The target is pre-mRNA-splicing factor 38, with this sequence: MMATEEMPKEQQENVAEQHQNSFAIQPYSRAKQSNTLYYWGSKETMNLNHLVLENILQSPYFKNTLFQLKTYHEVIDEIFYNVQHLEPWEKGTRRTTGQTGMCGGVRGVGAGGVVSSAYCLLYKLFTLKLTRKQVTGLLNHADSCYIRGLGFMYVRYCLHPHTFWDWYEPYLDDDEEVDPKAGGGDAMTIGQMVKLLLTKLEWYCTLFPRIPVPIQFADDVASPRENLERIYPEEK

The starting design is a 70-residue helical minibinder: MKKPKDMSEEEWELAKEMLKVLRALYYEKALEGELSPEDAASLLNHSPATERFLFGFARLFARMALEKKQ

The binder's first and third helices cover a largely hydrophobic stretch of the target that includes Pro212, Val213, Pro214 and Phe217. The first helix extends toward target Pro224 and Ile231, and the third toward target His162, Trp165 and Asp166. All structures and binding changes described here are computational predictions, not experimental observations. Each round mutates the reference, meaning the best design so far.

Q: What happens on changing leucine 14 to tyrosine and valine 21 to tyrosine in the binder's first helix?

A: The pair is predicted to be harmless, but it brings no gain and is not kept. Binder Val21 lies against target Phe217, Pro224, Asn227 and Leu228, whereas the bulkier tyrosine meets Ile231 in a shifted pose. Binder position 14 has little contact to lose.

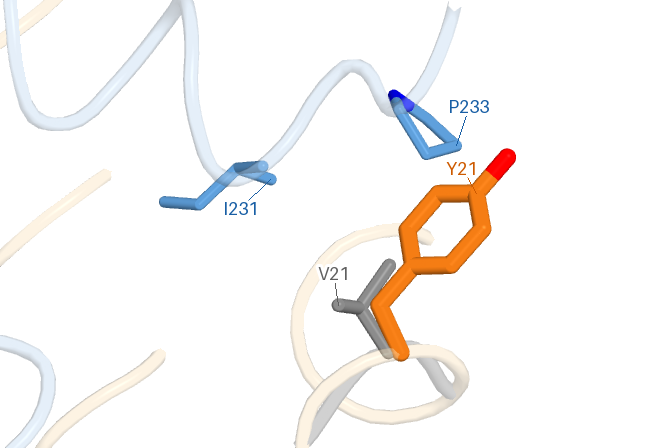
Valine 21 to tyrosine (old side chain gray, new orange) near target Ile231 and Pro233 (blue), with the old binder overlaid on the new pose. Throughout, dashed lines are the polar contacts of just the one model drawn; some don't hold up in repeat predictions, and the text doesn't count them.

Q: How about alanine 24 to tryptophan in the first helix, with proline 48 to isoleucine and glycine 56 to phenylalanine in the third?

A: Computed binding goes down, and the reference stays. Binder Ala24 sits against target Ile231 and Tyr232, and binder Gly56 grazes target Trp165. Large rings may not fit there, but the variant has no reliable pose to confirm this.

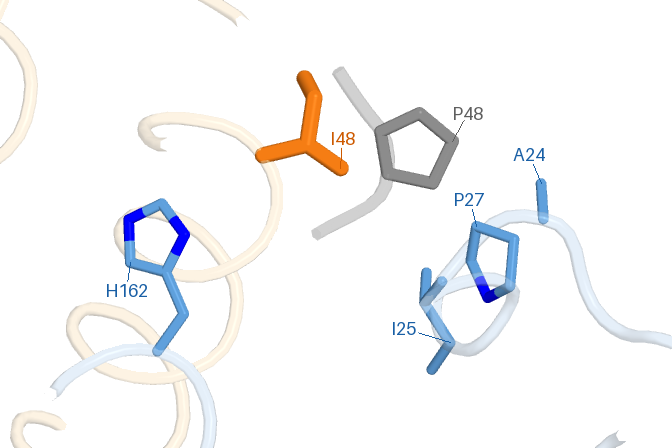
Proline 48 to isoleucine, overlaid on the earlier pose near target Ile25, Pro27 and His162.

Q: What does methionine 18 to phenylalanine do in the first helix?

A: It is predicted to be tolerated, leaving the reference unchanged. The ring keeps methionine's contacts with target Phe217, Val221 and Pro224 and adds Ala222, so either hydrophobic side chain seems to serve.

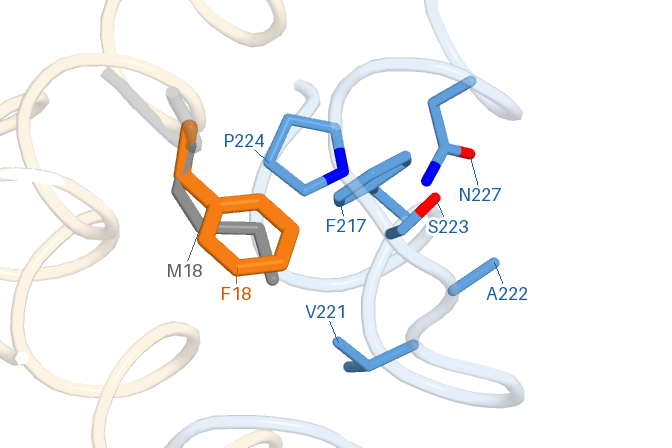
Methionine 18 to phenylalanine beside target Phe217, Val221, Ala222 and Pro224.

Q: And methionine 18 to histidine and lysine 29 to alanine, with leucine 43 to phenylalanine in the second helix?

A: This variant is predicted to bind more tightly and becomes the reference. Binder His18 still touches target Val221 and Pro224, and its polar ring hydrogen-bonds to the Val221 backbone. Binder Ala29 gives up lysine's hydrogen bond to target Gln216, while position 43 has no stable contact before or after. The new bond may help, but no mutation is tested alone.

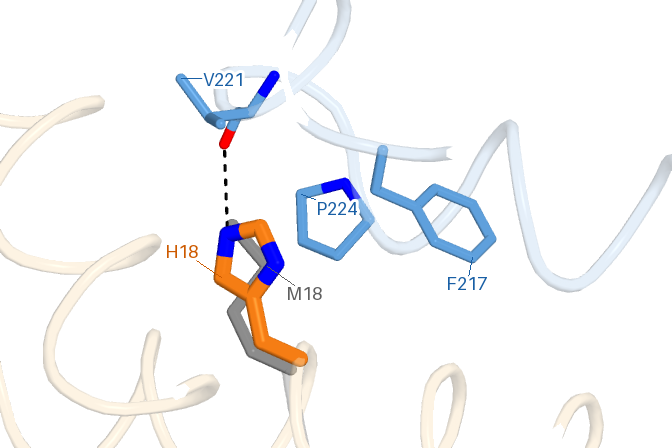
Methionine 18 to histidine beside target Phe217, Val221 and Pro224.

Q: What follows from arginine 52 to tyrosine and leucine 60 to lysine in the third helix?

A: The pair is predicted to be severely damaging and is dropped. No dependable pose emerges. Tyrosine cannot keep arginine's salt bridge to target Asp166, and lysine puts a charge where leucine meets target Leu198, plausibly a poor match for that nonpolar neighbor.

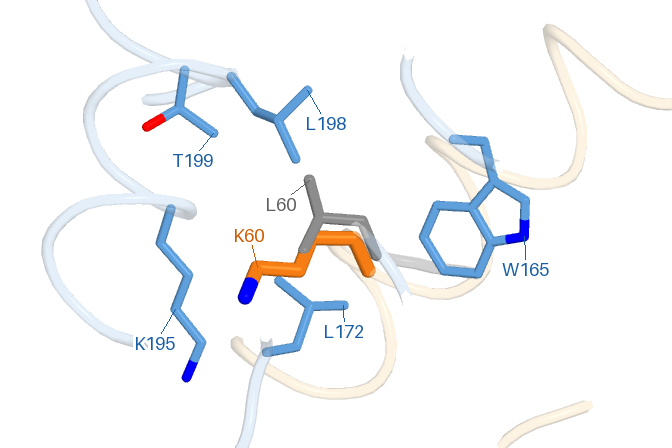
Leucine 60 to lysine, overlaid on the earlier pose near target Trp165, Lys195 and Leu198.

Q: What about leucine 25 to glutamate in the first helix, with arginine 52 to asparagine?

A: Computed binding goes up, and both are carried forward. The binder loses leucine's packing against target Val213, Phe217 and Ile231, along with the Asp166 salt bridge. However, the pose moves and the second helix engages: binder Asp39 and Phe43 reach target Trp40, and binder Ser42 hydrogen-bonds to target His160. This added surface may outweigh the losses.

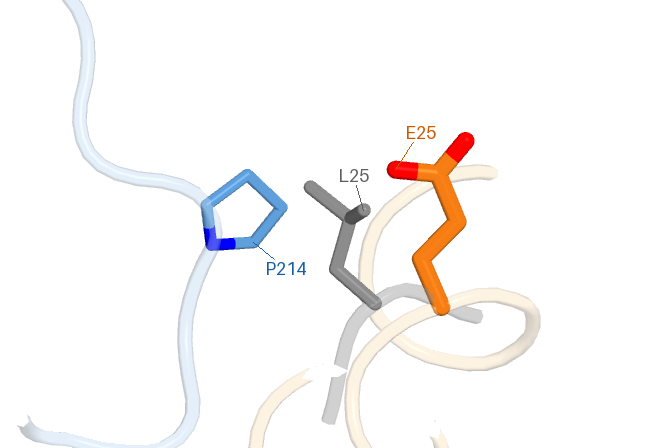
Leucine 25 to glutamate near target Pro214, with the old binder overlaid on the new pose.

Q: How does the binder take leucine 22 to tyrosine in the first helix and phenylalanine 53 to valine in the third?

A: It is predicted to bind far more weakly, so neither is kept. In the reference, Leu22 touches target Pro214, and Phe53 spans target Pro161, His162, Pro212 and Val213. Valine is probably too short to do the same, although the variant's placement is uncertain and tyrosine may share the blame.

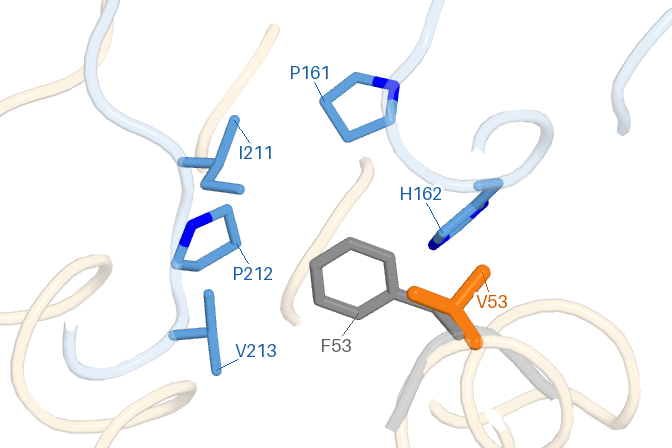
Phenylalanine 53 to valine, overlaid on the earlier pose near target Pro161, His162, Pro212 and Val213.

Q: What comes of alanine 29 to leucine and glycine 56 to leucine?

A: They are expected to reduce affinity sharply and are discarded. The original small residues lie by target Pro212 and Trp165, respectively. Crowding is a reasonable guess, though there is no trustworthy pose to inspect.

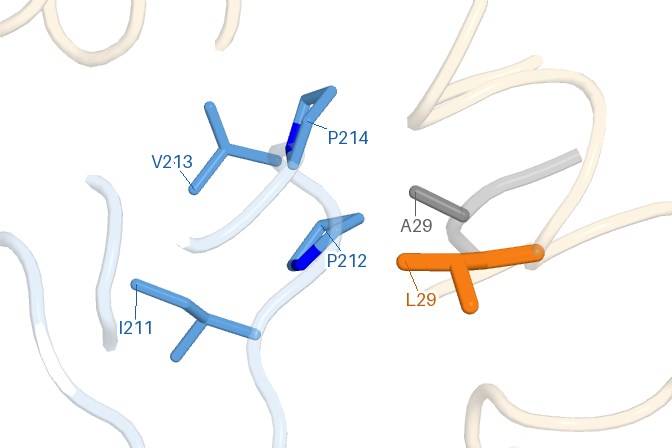
Alanine 29 to leucine, overlaid on the earlier pose near target Pro212 and Val213.

Q: What is the effect of phenylalanine 43 to lysine alone?

A: Computed binding holds about level, and phenylalanine stays. Its ring now rests against target Trp40, His160, Pro161, His162 and Pro212, and lysine keeps none of this. The binder repositions, perhaps compensating through new contacts such as a hydrogen bond from its Tyr26 to target His162.

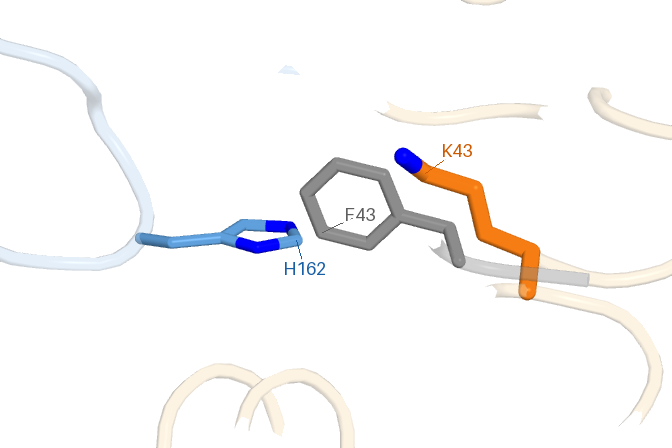
Phenylalanine 43 to lysine near target His162, with the old binder overlaid on the new pose.

Q: And glutamate 32 to serine in the first helix, with phenylalanine 57 to tryptophan in the third?

A: The combination is predicted to be harmful and is set aside. Binder position 32 has no lasting contact in either form. Tryptophan retains target Leu198 and Ile211 but loses Val213, and the second helix loses contacts with target Trp40 and His160. The larger ring may be what displaces the binder.

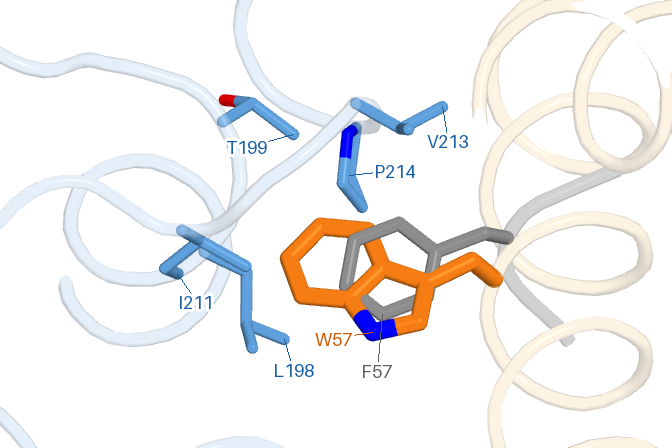
Phenylalanine 57 to tryptophan among target Leu198, Ile211 and Val213.

Q: What does serine 47 to proline do at the start of the third helix?

A: It is expected to enhance affinity and joins the reference. Neither residue steadily touches the target, but proline often suits a helix's first turn and may stiffen the backbone. Elsewhere, binder His18 regains its hydrogen bond to target Val221, and binder Ala24 meets target Ile231.

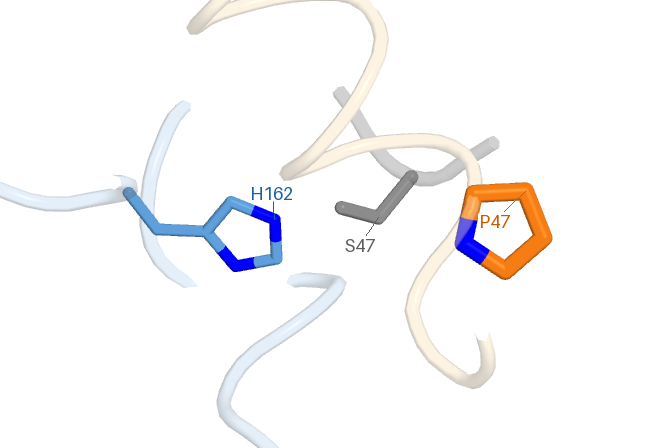
Serine 47 to proline, shown with target His162.

Q: How about phenylalanine 43 to histidine, with alanine 49 to leucine in the third helix?

A: Computed binding goes down steeply, and the reference stands. Histidine loses phenylalanine's contacts around target Trp40, while binder position 49 moves from target His162 to Tyr28 as the pose changes. Since lysine at 43 sheds similar contacts harmlessly, the bulkier residue at 49 is the likelier cause.

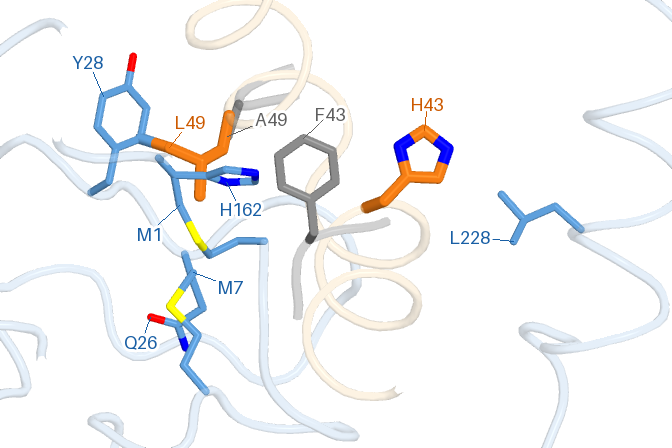
Phenylalanine 43 to histidine and alanine 49 to leucine near target Tyr28 and His162, with the old binder overlaid on the new pose.

Q: What happens with histidine 46 to asparagine, in the loop before the third helix, and asparagine 52 to lysine?

A: The pair is predicted to be advantageous and is adopted. Binder position 46 only brushes target His162 either way, whereas Lys52 restores a salt bridge to target Asp166. That charge pairing may explain the gain, which comes even though binder His18 lets go of target Val221.

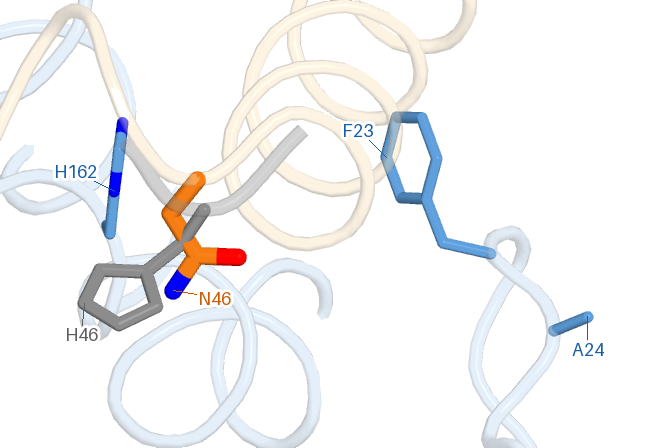
Histidine 46 to asparagine near target Phe23, Ala24 and His162.

Q: What about serine 42 to asparagine in the second helix, with glycine 56 to histidine?

A: Much weaker binding is predicted, so both are rejected. The variant cannot be placed with confidence. Asparagine may disturb serine's hydrogen bond to target His160, and histidine may crowd target Trp165.

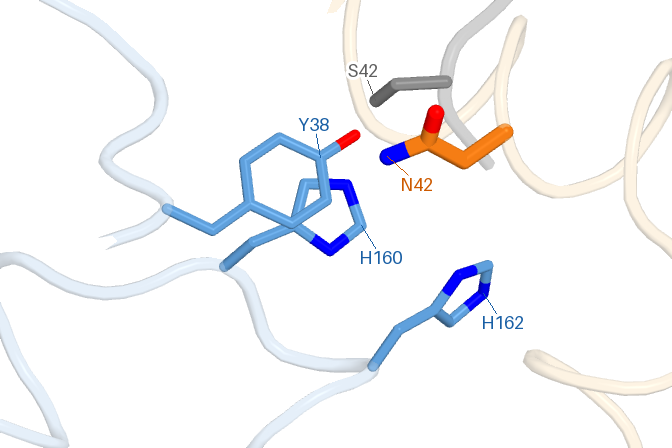
Serine 42 to asparagine, overlaid on the earlier pose near target Tyr38, His160 and His162.

Q: How does phenylalanine 61 to valine fare in the third helix?

A: It is expected to reduce affinity and is not retained. The ring lies against target Val213 and Ala218, while valine makes no stable contact. Reach appears to matter here as well as hydrophobicity.

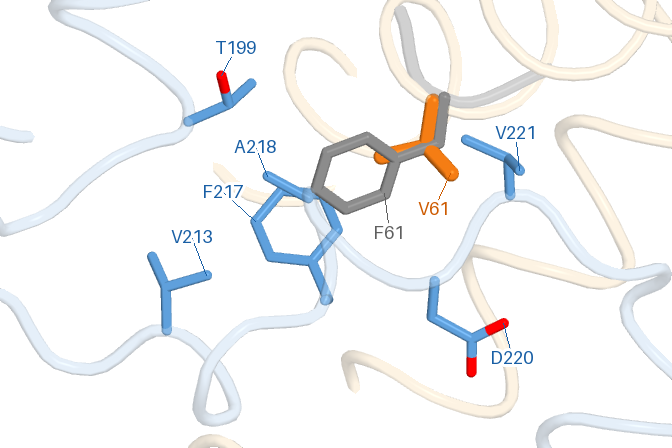
Phenylalanine 61 to valine near target Val213, Phe217 and Ala218.

Q: What results from leucine 22 to phenylalanine and alanine 24 to leucine in the first helix?

A: Computed binding goes down, leaving the reference in place. Neither larger side chain improves on the original's light contact. The binder shifts, separating its Leu14 from target Pro224 and its Val21 from target Asn227 and Leu228, which suggests that the bulk unseats this helix.

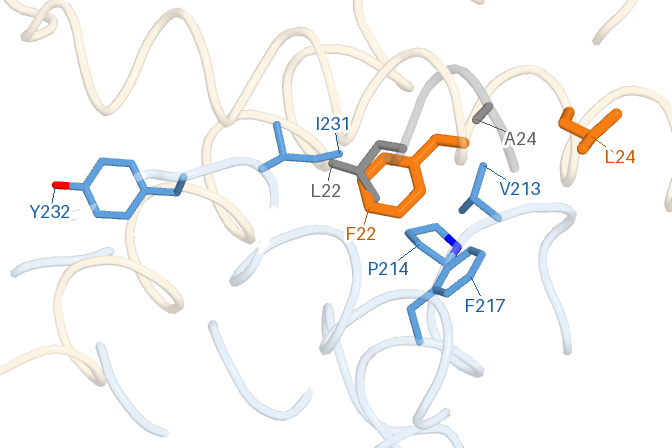
Leucine 22 to phenylalanine and alanine 24 to leucine near target Pro214, Ile231 and Tyr232.

The best design overall is predicted to bind far more tightly than the start. It carries methionine 18 to histidine, leucine 25 to glutamate, lysine 29 to alanine, leucine 43 to phenylalanine, histidine 46 to asparagine, serine 47 to proline and arginine 52 to lysine.

Its sequence is: MKKPKDMSEEEWELAKEHLKVLRAEYYEAALEGELSPEDAASFLNNPPATEKFLFGFARLFARMALEKKQ

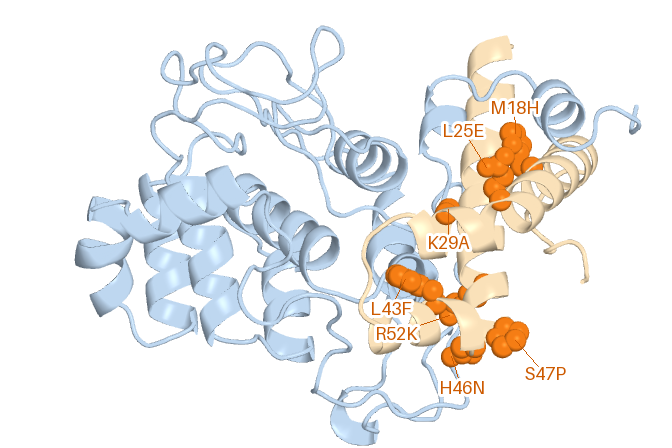
The final complex, with the target pale blue, the binder pale orange and the side chains that differ from the start as orange spheres.

Against this target, the predictions favor a hydrophobic face on the binder's third helix. Phenylalanines at 53, 57 and 61 and leucine at 60 together cover target Pro161, Trp165, Leu198, Val213 and Ala218, though only position 61 is tested alone. On either side, binder Val21 meets target Phe217 and Leu228, and binder Phe43 meets target Trp40, with each position tolerating a substitution.

Around that core, the favored design matches polar partners. Binder Lys52, Glu25 and Glu32 pair with target Asp166, Arg230 and Arg210, respectively, while binder Ser42 and Tyr26 hydrogen-bond to target His160 and His162. Proline is favored at binder position 47 even without a direct contact.

The predictions argue against shrinking binder Phe61 to valine. On the less certain evidence of combined mutations, they also discourage shrinking Phe53, enlarging Phe57, putting a charge at 60, and adding bulk at 22, 24, 49 and especially Gly56.